The starting design is a nanobody that sits against a helix-and-loop patch of a DUF5069 domain-containing protein from a Verrucomicrobiota bacterium.

Target sequence: MKNLGLRSPFDKLAGLVYFARMVDQIRAHAHGELPPDYQANLGKGLDEHCANFLGVTYNLLVQYVNKGLSDEAILESCFSMGHRPSETEIYMWNEFMLKRGWHDDASRTLKQLKREEGLVARSEVETIFQLIDAAEGRPPHPNHYDGSCLDEISLVVDGRRHSPPSSYETRELFAPTPGYVTNGLQQARAFPLALD

Starting nanobody sequence: QVQLQESGGGLVQPGGSLRLSCAASGFTEDILSMSWVRQAPGEGREWVSSINVRNGRTYYADSVKGRFTIARDNVKNTLYLLMDSLKSDDTAVYYCAKSDFIPTGDEGFDYWGQGTQVTVSS

Computed backbone of the complex, before any changes:
């Protein structure tokens, strides 16, 4: 278990996962505090995806960190030099990054890393983000889509608020009164099966 | 050989207005932003406002939002700070700066002018 003082790859800055973690890695390396096995991966894999998503080179990010800039200044400068993502692009970025290692071209790498970190018995570790948290001693990250997709909504029926059951099929009828359900208070798919 | 020269400071009553100017001369390298920073007596520097010179996007410290307006005249290569609703807390030497990044706080800046004094008192 490695306690390096780095933020979780799940942590967001301006809505983006991973960026804050990548900046921490660059800062730790600049201070001589990053282990050699982490140093070998700098600028590759997830780092390369992040730089490409922002439309900048990894070296530009290193230059900004070495200037001592805040997280926010680094990100805003990257937006100006490269690409400022839309809300839709941020959503797609987050969903892609959160799932790296799950039934994709990184799955073999995830299996190897789990073996190297002594995490083979941890069957709930199915992504590289989850692996990083487990290897660094952070508790499992809450999954917004882990089959409890109704945890974040309340159903309103006849003016009364009801909590959804912990698990059930989504065949239950909504109470279809005018103004009963808004998009902001109910997932449109409370009717569909849980995602995953 | 970039030179930044601030002007337009002075003494003003609370609630008053001033316009600061910063004339830039010489070649400016690849800059991304120009900024106003102020320093009150006995205090550290406080970032006030920045403008992205590539797209015109503006940025303000919370302490000045809604009261100050940053603008740039590309033809004259001049940076302005329009200050309205001035308070005694705004008393400071105001500096113009440039950077190859977008400041969001008290980051280090590459180049500084000589400063112009703003004094807000009754």
């Amino acid at each position: 278990m490695k306690n390096l003082g780095l933020r979780s790859p799940f942590d967001k800055l301006a809505g983006l996962v991973y960026f804050a973690r990548m900046v921490d890695q660059i800062r730790a390396h600049a201070h001589g505090e990053l282990p050699p096995d982490y140093q070998a991966n700098l600028g590759k894999g997830l780092d390369e995806h992040c730089a490409n998503f922002l439309g900048v080179t990894y070296n530009l990010l290193v230059q900004y960190v070495n200037k001592g800039l805040s997280d926010e200044a680094i990100l805003e400068s990257c937006f100006s030099m490269g690409h400022r993502p839309s809300e839709t692009e941020i959503y797609m970025w987050n969903e892609f990054m959160l799932k790296r290692g799950w039934h994709d071209d990184a799955s073999r790498t995830l299996k190897q890393l789990k073996r190297e970190e002594g995490l083979v018995a941890r069957s709930e570790v199915e992504t590289i983000f989850q692996l990083i948290d487990a290897a660094e001693g952070r508790p499992p990250h809450p999954n917004h889509y882990d089959g409890s997709c109704l945890d974040e909504i309340s159903l309103v029926v006849d003016g009364r608020r009801h909590s959804p059951p912990s698990s059930y099929e989504t065949r239950e009828l909504f109470a279809p009164t005018p103004g009963y359900v808004t998009n902001g208070l109910q997932q449109a798919r409370a009717f569909p099966l849980a995602l995953d | 050989q970039v030179q930044l020269q601030e002007s337009g400071g002075g003494l003003v009553q609370p609630g008053g207005s001033l316009r600061l100017s910063c004339a830039a001369s010489g070649f400016t390298e690849d800059i991304l932003s120009m900024s106003w920073v102020r320093q009150a007596p006995g205090e550290g520097r406080e970032w006030v406002s920045s403008i992205n010179v590539r797209n015109g996007r503006t940025y303000y410290a919370d302490s000045v939002k809604g009261r100050f307006t940053i603008a740039r005249d590309n033809v004259k290569n001049t940076l302005y700070l329009l200050m309205d609703s001035l308070k005694s807390d705004d008393t400071a030497v105001y500096y113009c700066a440039k950077s190859d990044f977008i400041p969001t706080g008290d980051e280090g800046f590459d180049y500084w002018g000589q400063g112009t004094q703003v004094t807000v008192s009754s």

Residues are numbered sequentially along each chain, not by an antibody scheme. All structures, and every gain, loss or neutral result, are computed estimates rather than measurements.

In the binder's CDR3, Asp100 forms a salt bridge with target Lys67 and a backbone hydrogen bond to Tyr64, while Phe101 rests on target Tyr64 and Leu69. Ile102 lies against target Glu76 and Ser77, and Thr104 and Glu107 both hydrogen-bond to target Ser70. From CDR2, Asn52 hydrogen-bonds to target Ser80, and Arg57 and Tyr59 engage target Glu76. Leu32 of CDR1 covers target Ser77, Ser80 and Met81.

The first variant has glutamine in place of Asp110 in CDR3, and it ranks about the same as the starting design. Either side chain only grazes target Lys67, so the negative charge probably contributes little. The starting design remains the current lead.

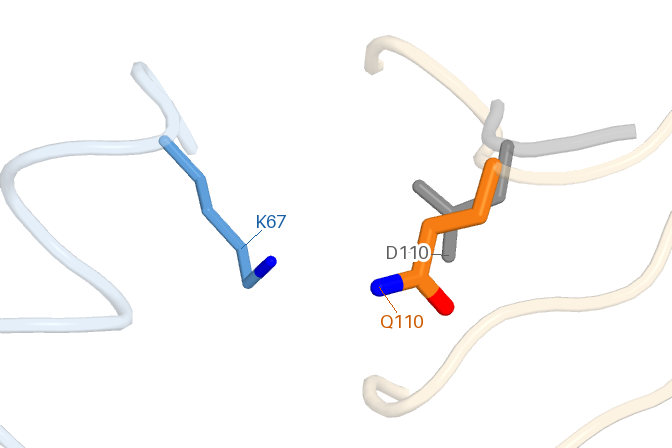
Glutamine in place of binder Asp110 near target Lys67, with the old side chain gray, the new one orange and the target residue blue. Only one of the repeated predictions is pictured each time, with dashes for its possible hydrogen bonds; the discussion ignores those that don't recur across predictions.

Threonine in place of Asn52 is predicted to be severely damaging. The asparagine hydrogen-bonds to target Ser80, whereas the variant cannot be placed reliably on the target. Threonine is also polar, but it branches next to the backbone, which may be hard to accommodate here.

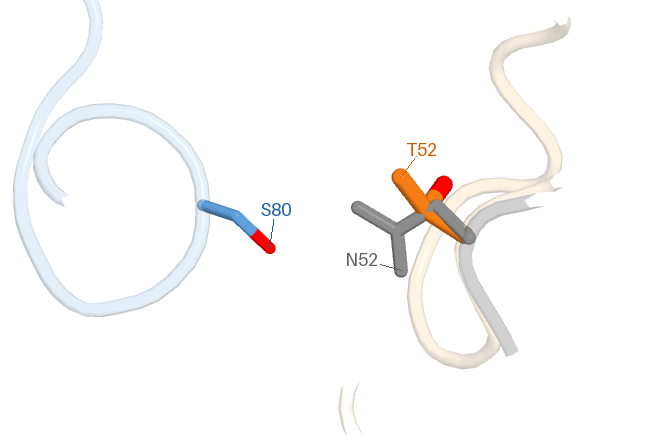
Threonine in place of binder Asn52, with target Ser80.

With glutamine in place of Asn52, the design ranks far lower than the current lead. No dependable binding arrangement emerges. Glutamine keeps the amide that asparagine offers to target Ser80 but carries it one carbon farther out, which suggests that reach matters as well as chemistry.

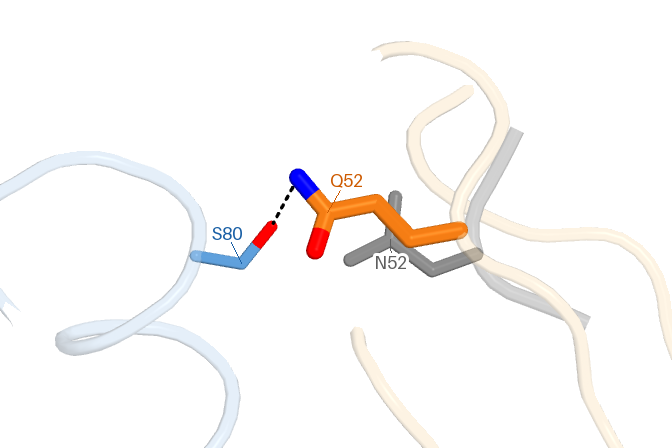
Glutamine in place of binder Asn52, with target Ser80.

A variant combining leucine in place of Val53, valine in place of Thr104 and asparagine in place of Asp106 ranks higher and becomes the current lead. Binder positions 53 and 106 make no lasting target contact before or after. Position 104 gives up hydrogen bonds to target Ser70 and the Ala73 backbone, while its packing extends from Glu72 and Ala73 to Glu76. Binder Asp100 also loses its backbone bond to target Tyr64. A methyl may suit this helix face better than a hydroxyl, although no single replacement can be credited.

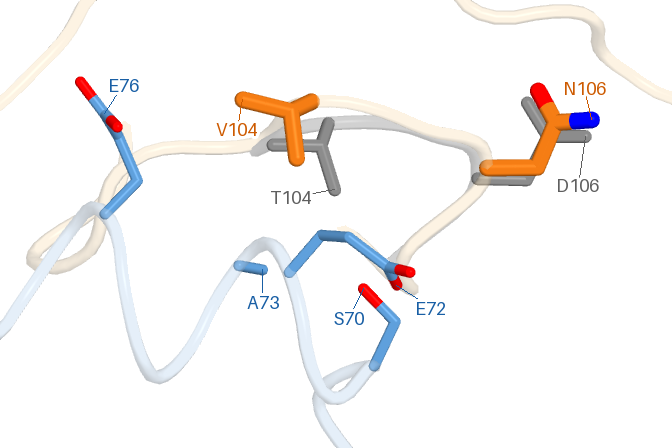
Valine in place of binder Thr104 and asparagine in place of Asp106, with target Ser70, Glu72, Ala73 and Glu76.

Asparagine in place of Asp30 is predicted to be tolerated, with little change in rank. Neither residue at this CDR1 position steadily contacts the target, which probably explains why removing the charge matters so little. The replacement is not carried forward.

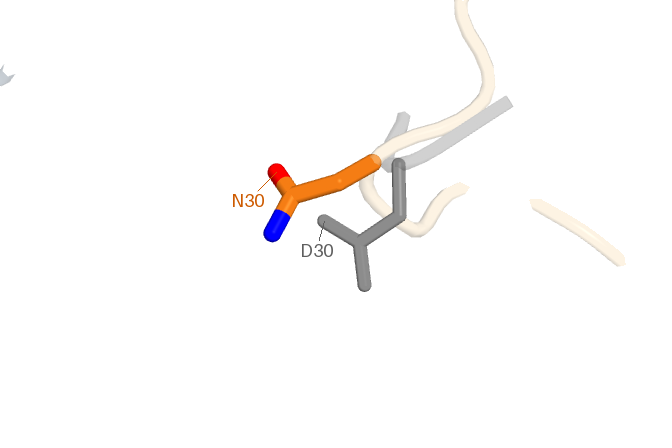
Asparagine in place of binder Asp30, with no target residue near enough to draw.

Serine in place of Asn52 is predicted to be advantageous and joins the current lead. The hydrogen bond to target Ser80 persists. Elsewhere, binder Leu32 gains contact with target Ser77, and binder Arg57 loses its salt bridge to target Glu76. A small polar group may let CDR2 settle more comfortably against the helix, without the branch of threonine or the length of glutamine.

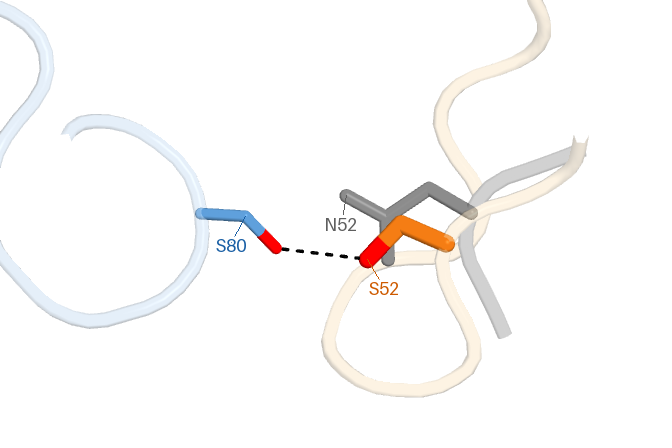
Serine in place of binder Asn52, with target Ser80.

Together, tyrosine in place of Arg54, phenylalanine in place of Asp100 and tyrosine in place of Phe101 rank far worse. In the current lead, Arg54 leans on target Met81, Asp100 pairs with target Lys67, and Phe101 covers target Tyr64 and Leu69. The variant's placement is too uncertain to interpret. Added bulk, lost charges or a new hydroxyl at a nonpolar contact could each contribute.

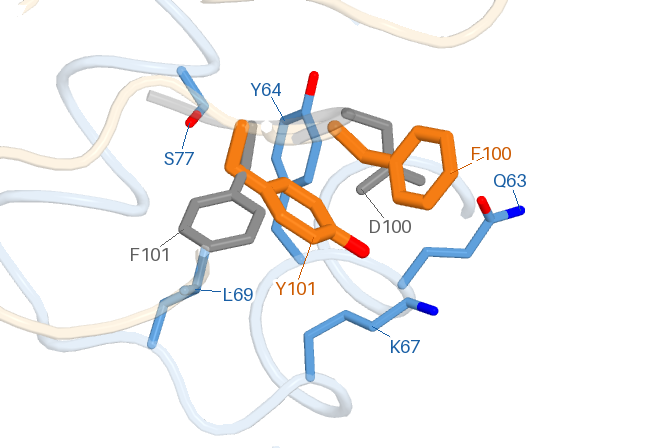
Tyrosine in place of binder Phe101 and phenylalanine in place of Asp100, with target Gln63, Tyr64, Lys67, Leu69 and Ser77.

Leucine in place of Arg54, as a single replacement, ranks much lower. Arginine lies against target Met81, while leucine only brushes Ser80 and Met81, and binder Ser52 loses its hydrogen bond to target Ser80. Salt bridges gained elsewhere, from binder Arg57 to target Glu76 and from binder Asp110 to target Lys67, do not compensate. The longer arginine may help hold this end of CDR2 on the helix.

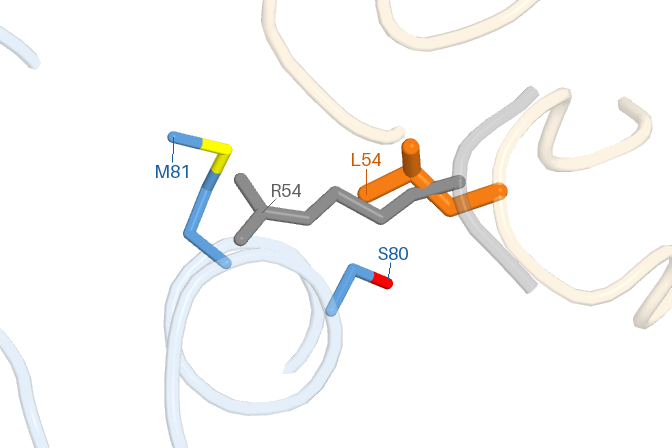
Leucine in place of binder Arg54, with target Ser80 and Met81.

Leucine in place of Ser52 is predicted to be highly damaging. Its side chain cannot reproduce the hydrogen bond to target Ser80, and no trustworthy complex is obtained. Taken with the earlier replacements here, this suggests a preference for a short polar side chain with no branch beside the backbone.

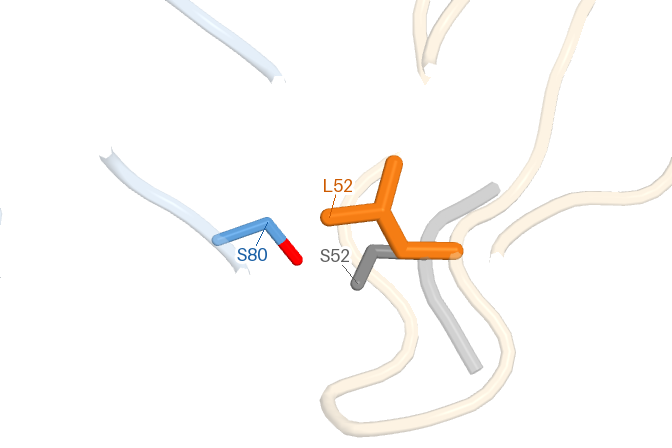
Leucine in place of binder Ser52, with target Ser80.

The variant with proline in place of Gly108 ranks better and takes over as the current lead. Glycine has no persistent target contact, whereas the proline ring rests on Gly68 and Leu69 in the target's loop. Binder Glu107 gains a hydrogen bond to the backbone of target Ser70, and binder Arg57 recovers its salt bridge with target Glu76. Besides adding nonpolar surface, proline restricts the backbone and may hold CDR3 in a suitable shape.

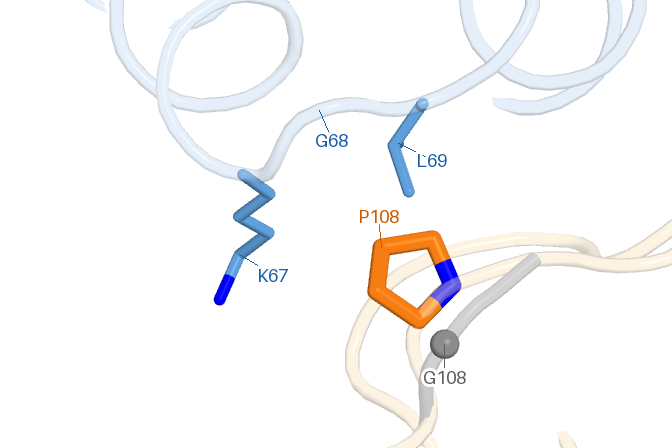
Proline in place of binder Gly108, with target Lys67, Gly68 and Leu69.

Lysine in place of Tyr59 ranks worse. Tyrosine lies against target Glu76 and hydrogen-bonds to it, while lysine keeps the packing and forms a salt bridge instead. Charge pairing is apparently a poor exchange here, perhaps because a flexible chain supports the contact less well than a rigid ring, or because target Arg84 is nearby.

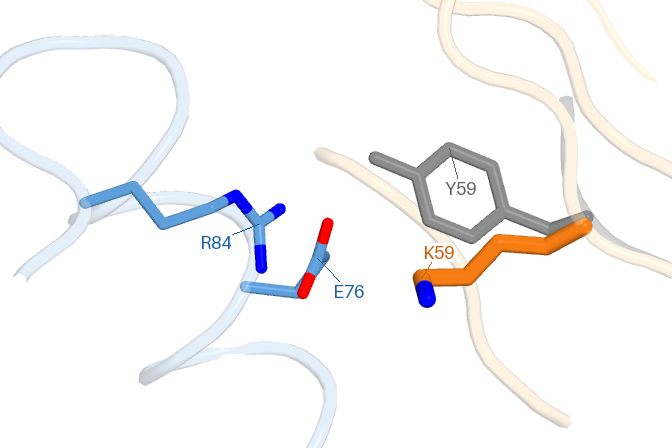
Lysine in place of binder Tyr59, with target Glu76 and Arg84.

The combination of isoleucine in place of Phe101, glycine in place of Val104 and aspartate in place of Glu107 is predicted to be very damaging. The original side chains span target Tyr64, Lys67, Leu69, Ser70, Glu72, Ala73 and Glu76. In the variant the nanobody sits differently, with Ile101 skimming target Gln112 and Arg115 and the other two residues making no stable contact. Shrinking all three probably removes too much of the surface that positions CDR3.

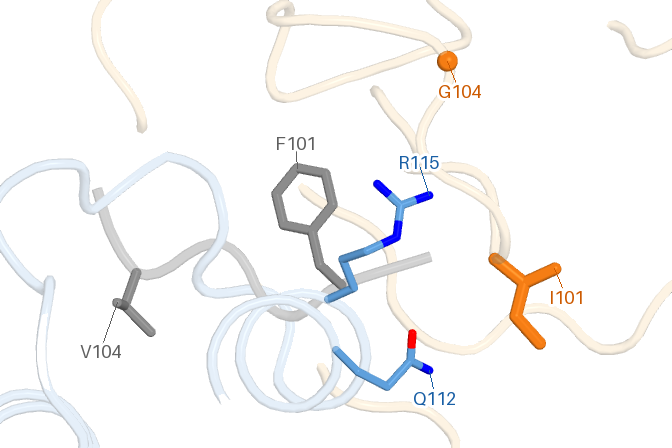
Isoleucine in place of binder Phe101 and glycine in place of Val104, with the old binder overlaid on the new pose beside target Gln112 and Arg115.

Phenylalanine in place of Asp100, now on its own, ranks level with the current lead and is not retained. The salt bridge to target Lys67 gives way to packing against Tyr64 and Lys67, so one kind of contact appears to substitute for the other. This hints that the earlier triple variant containing Phe100 suffered from its other replacements or their combination, although that variant lacked Pro108.

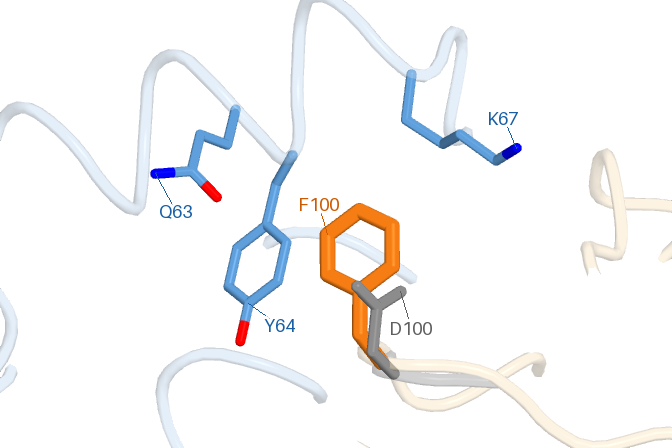
Phenylalanine in place of binder Asp100, with target Gln63, Tyr64 and Lys67.

With glycine in place of Arg57, the design ranks lower. Arginine forms a salt bridge with target Glu76 and lies against target Arg84 despite their like charges, and glycine keeps neither contact. Those interactions seem to outweigh the repulsion, though glycine may also loosen CDR2.

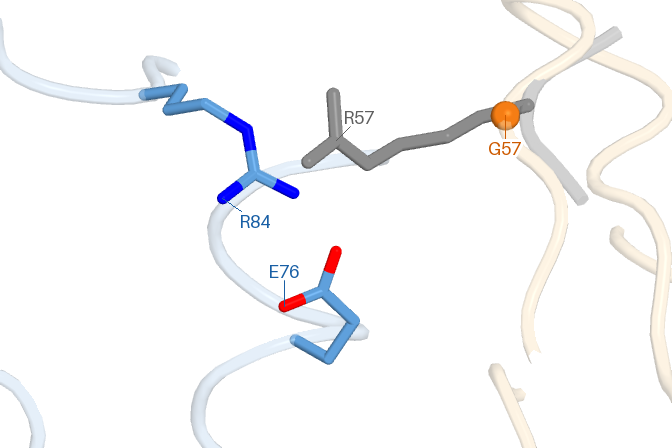
Glycine in place of binder Arg57, with target Glu76 and Arg84.

A variant carrying glutamate in place of Asp100, histidine in place of Val104 and asparagine in place of Pro108 ranks far lower. Glu100 still pairs with target Lys67, but His104 lacks valine's contact with target Glu76, and Asn108 does not hold onto the target's loop. Binder Glu107 loses its hydrogen bonds to target Ser70, and binder Arg54 its bond to the backbone of target Ser80. The losses point toward positions 104 and 108, but their effects are not separated.

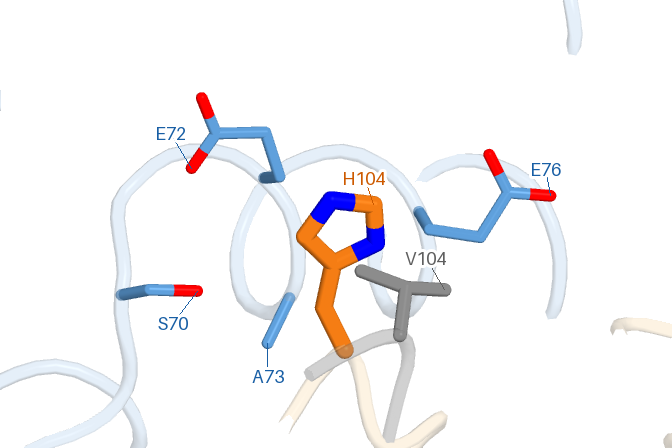
Histidine in place of binder Val104, with target Ser70, Glu72, Ala73 and Glu76.

Threonine in place of Glu107 is predicted to be damaging. Glutamate hydrogen-bonds to both the side chain and the backbone of target Ser70 and rests on Ala73, whereas threonine makes only glancing contact with Leu69 and Ala73. Binder Val104 and Pro108 lose some packing, and Arg57 loses its salt bridge. Threonine is probably too short to secure CDR3 to the target's loop.

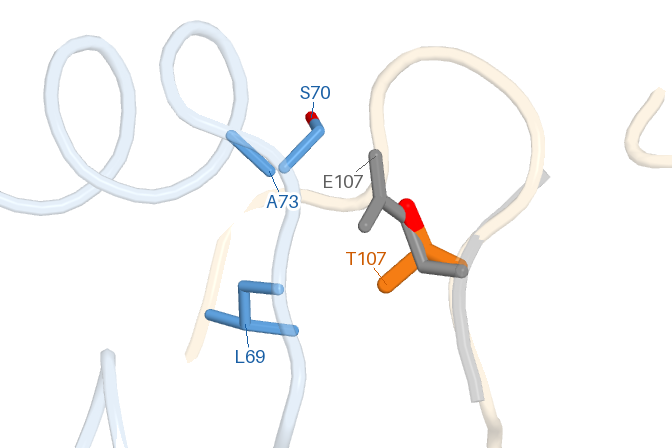
Threonine in place of binder Glu107, with target Leu69, Ser70 and Ala73.

Threonine in place of Ile31, valine in place of Leu53 and leucine in place of Phe101 together rank much worse. The variant has no well-defined position on the target. Of the original residues, only Phe101 makes steady contact, with target Tyr64, Lys67 and Leu69. Since Val53 is already present in the starting design, loss of the aromatic ring is a plausible cause, though an effect of Thr31 cannot be excluded.

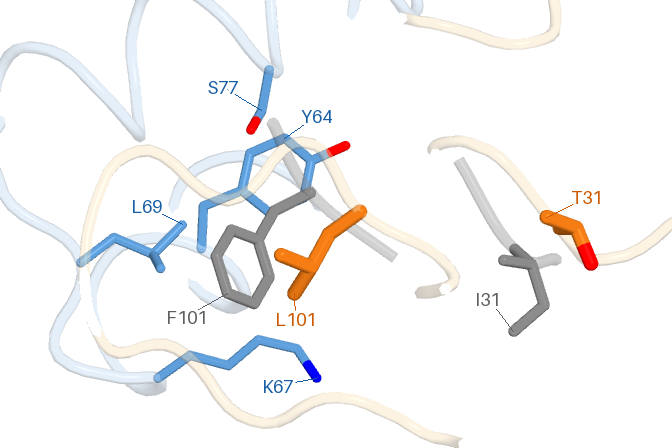
Leucine in place of binder Phe101 and threonine in place of Ile31, with target Tyr64, Lys67, Leu69 and Ser77.

The best design overall carries Ser52, Leu53, Val104, Asn106 and Pro108. It ranks far higher than the starting design, and its interface is predicted with confidence.

Final nanobody sequence: QVQLQESGGGLVQPGGSLRLSCAASGFTEDILSMSWVRQAPGEGREWVSSISLRNGRTYYADSVKGRFTIARDNVKNTLYLLMDSLKSDDTAVYYCAKSDFIPVGNEPFDYWGQGTQVTVSS

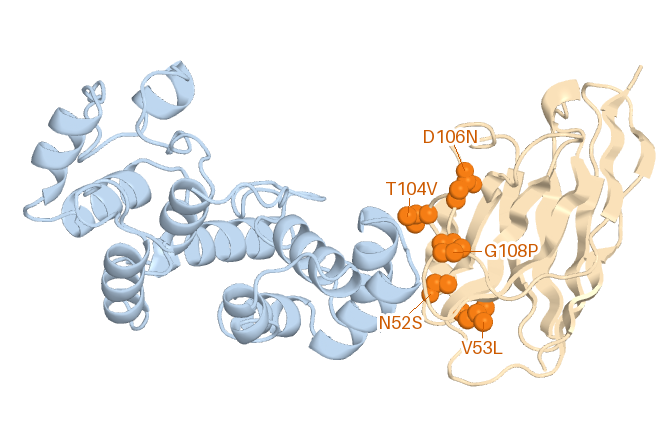
The whole final complex, with the target pale blue, the binder pale orange and the side chains that differ from the start as orange spheres.

The predictions favor a CDR3 that lays nonpolar side chains along the target from Tyr64 to Ser80. Binder Phe101 covers target Tyr64, Lys67 and Leu69, binder Ile102 and Val104 follow the helix around target Glu76, and binder Pro108 meets the loop at target Gly68 and Leu69. A long hydrogen-bond acceptor, Glu107, reaches target Ser70, while position 100 accepts either aspartate or phenylalanine. Support for Phe101 and Val104 comes from contacts and combined replacements, and support for Ile102, like that for Leu32 in CDR1, from contacts alone.

In CDR2, the predictions favor a small polar residue at position 52, with serine ranking best, although its hydrogen bond to target Ser80 is not among the final model's contacts. They also favor the long Arg54 against target Ser80 and Met81, and Arg57 with the aromatic Tyr59 around target Glu76. They disfavor threonine, glutamine or leucine at binder position 52, leucine at 54, glycine at 57, lysine at 59 and threonine at 107, as well as every tested combination that replaces Phe101 or Pro108.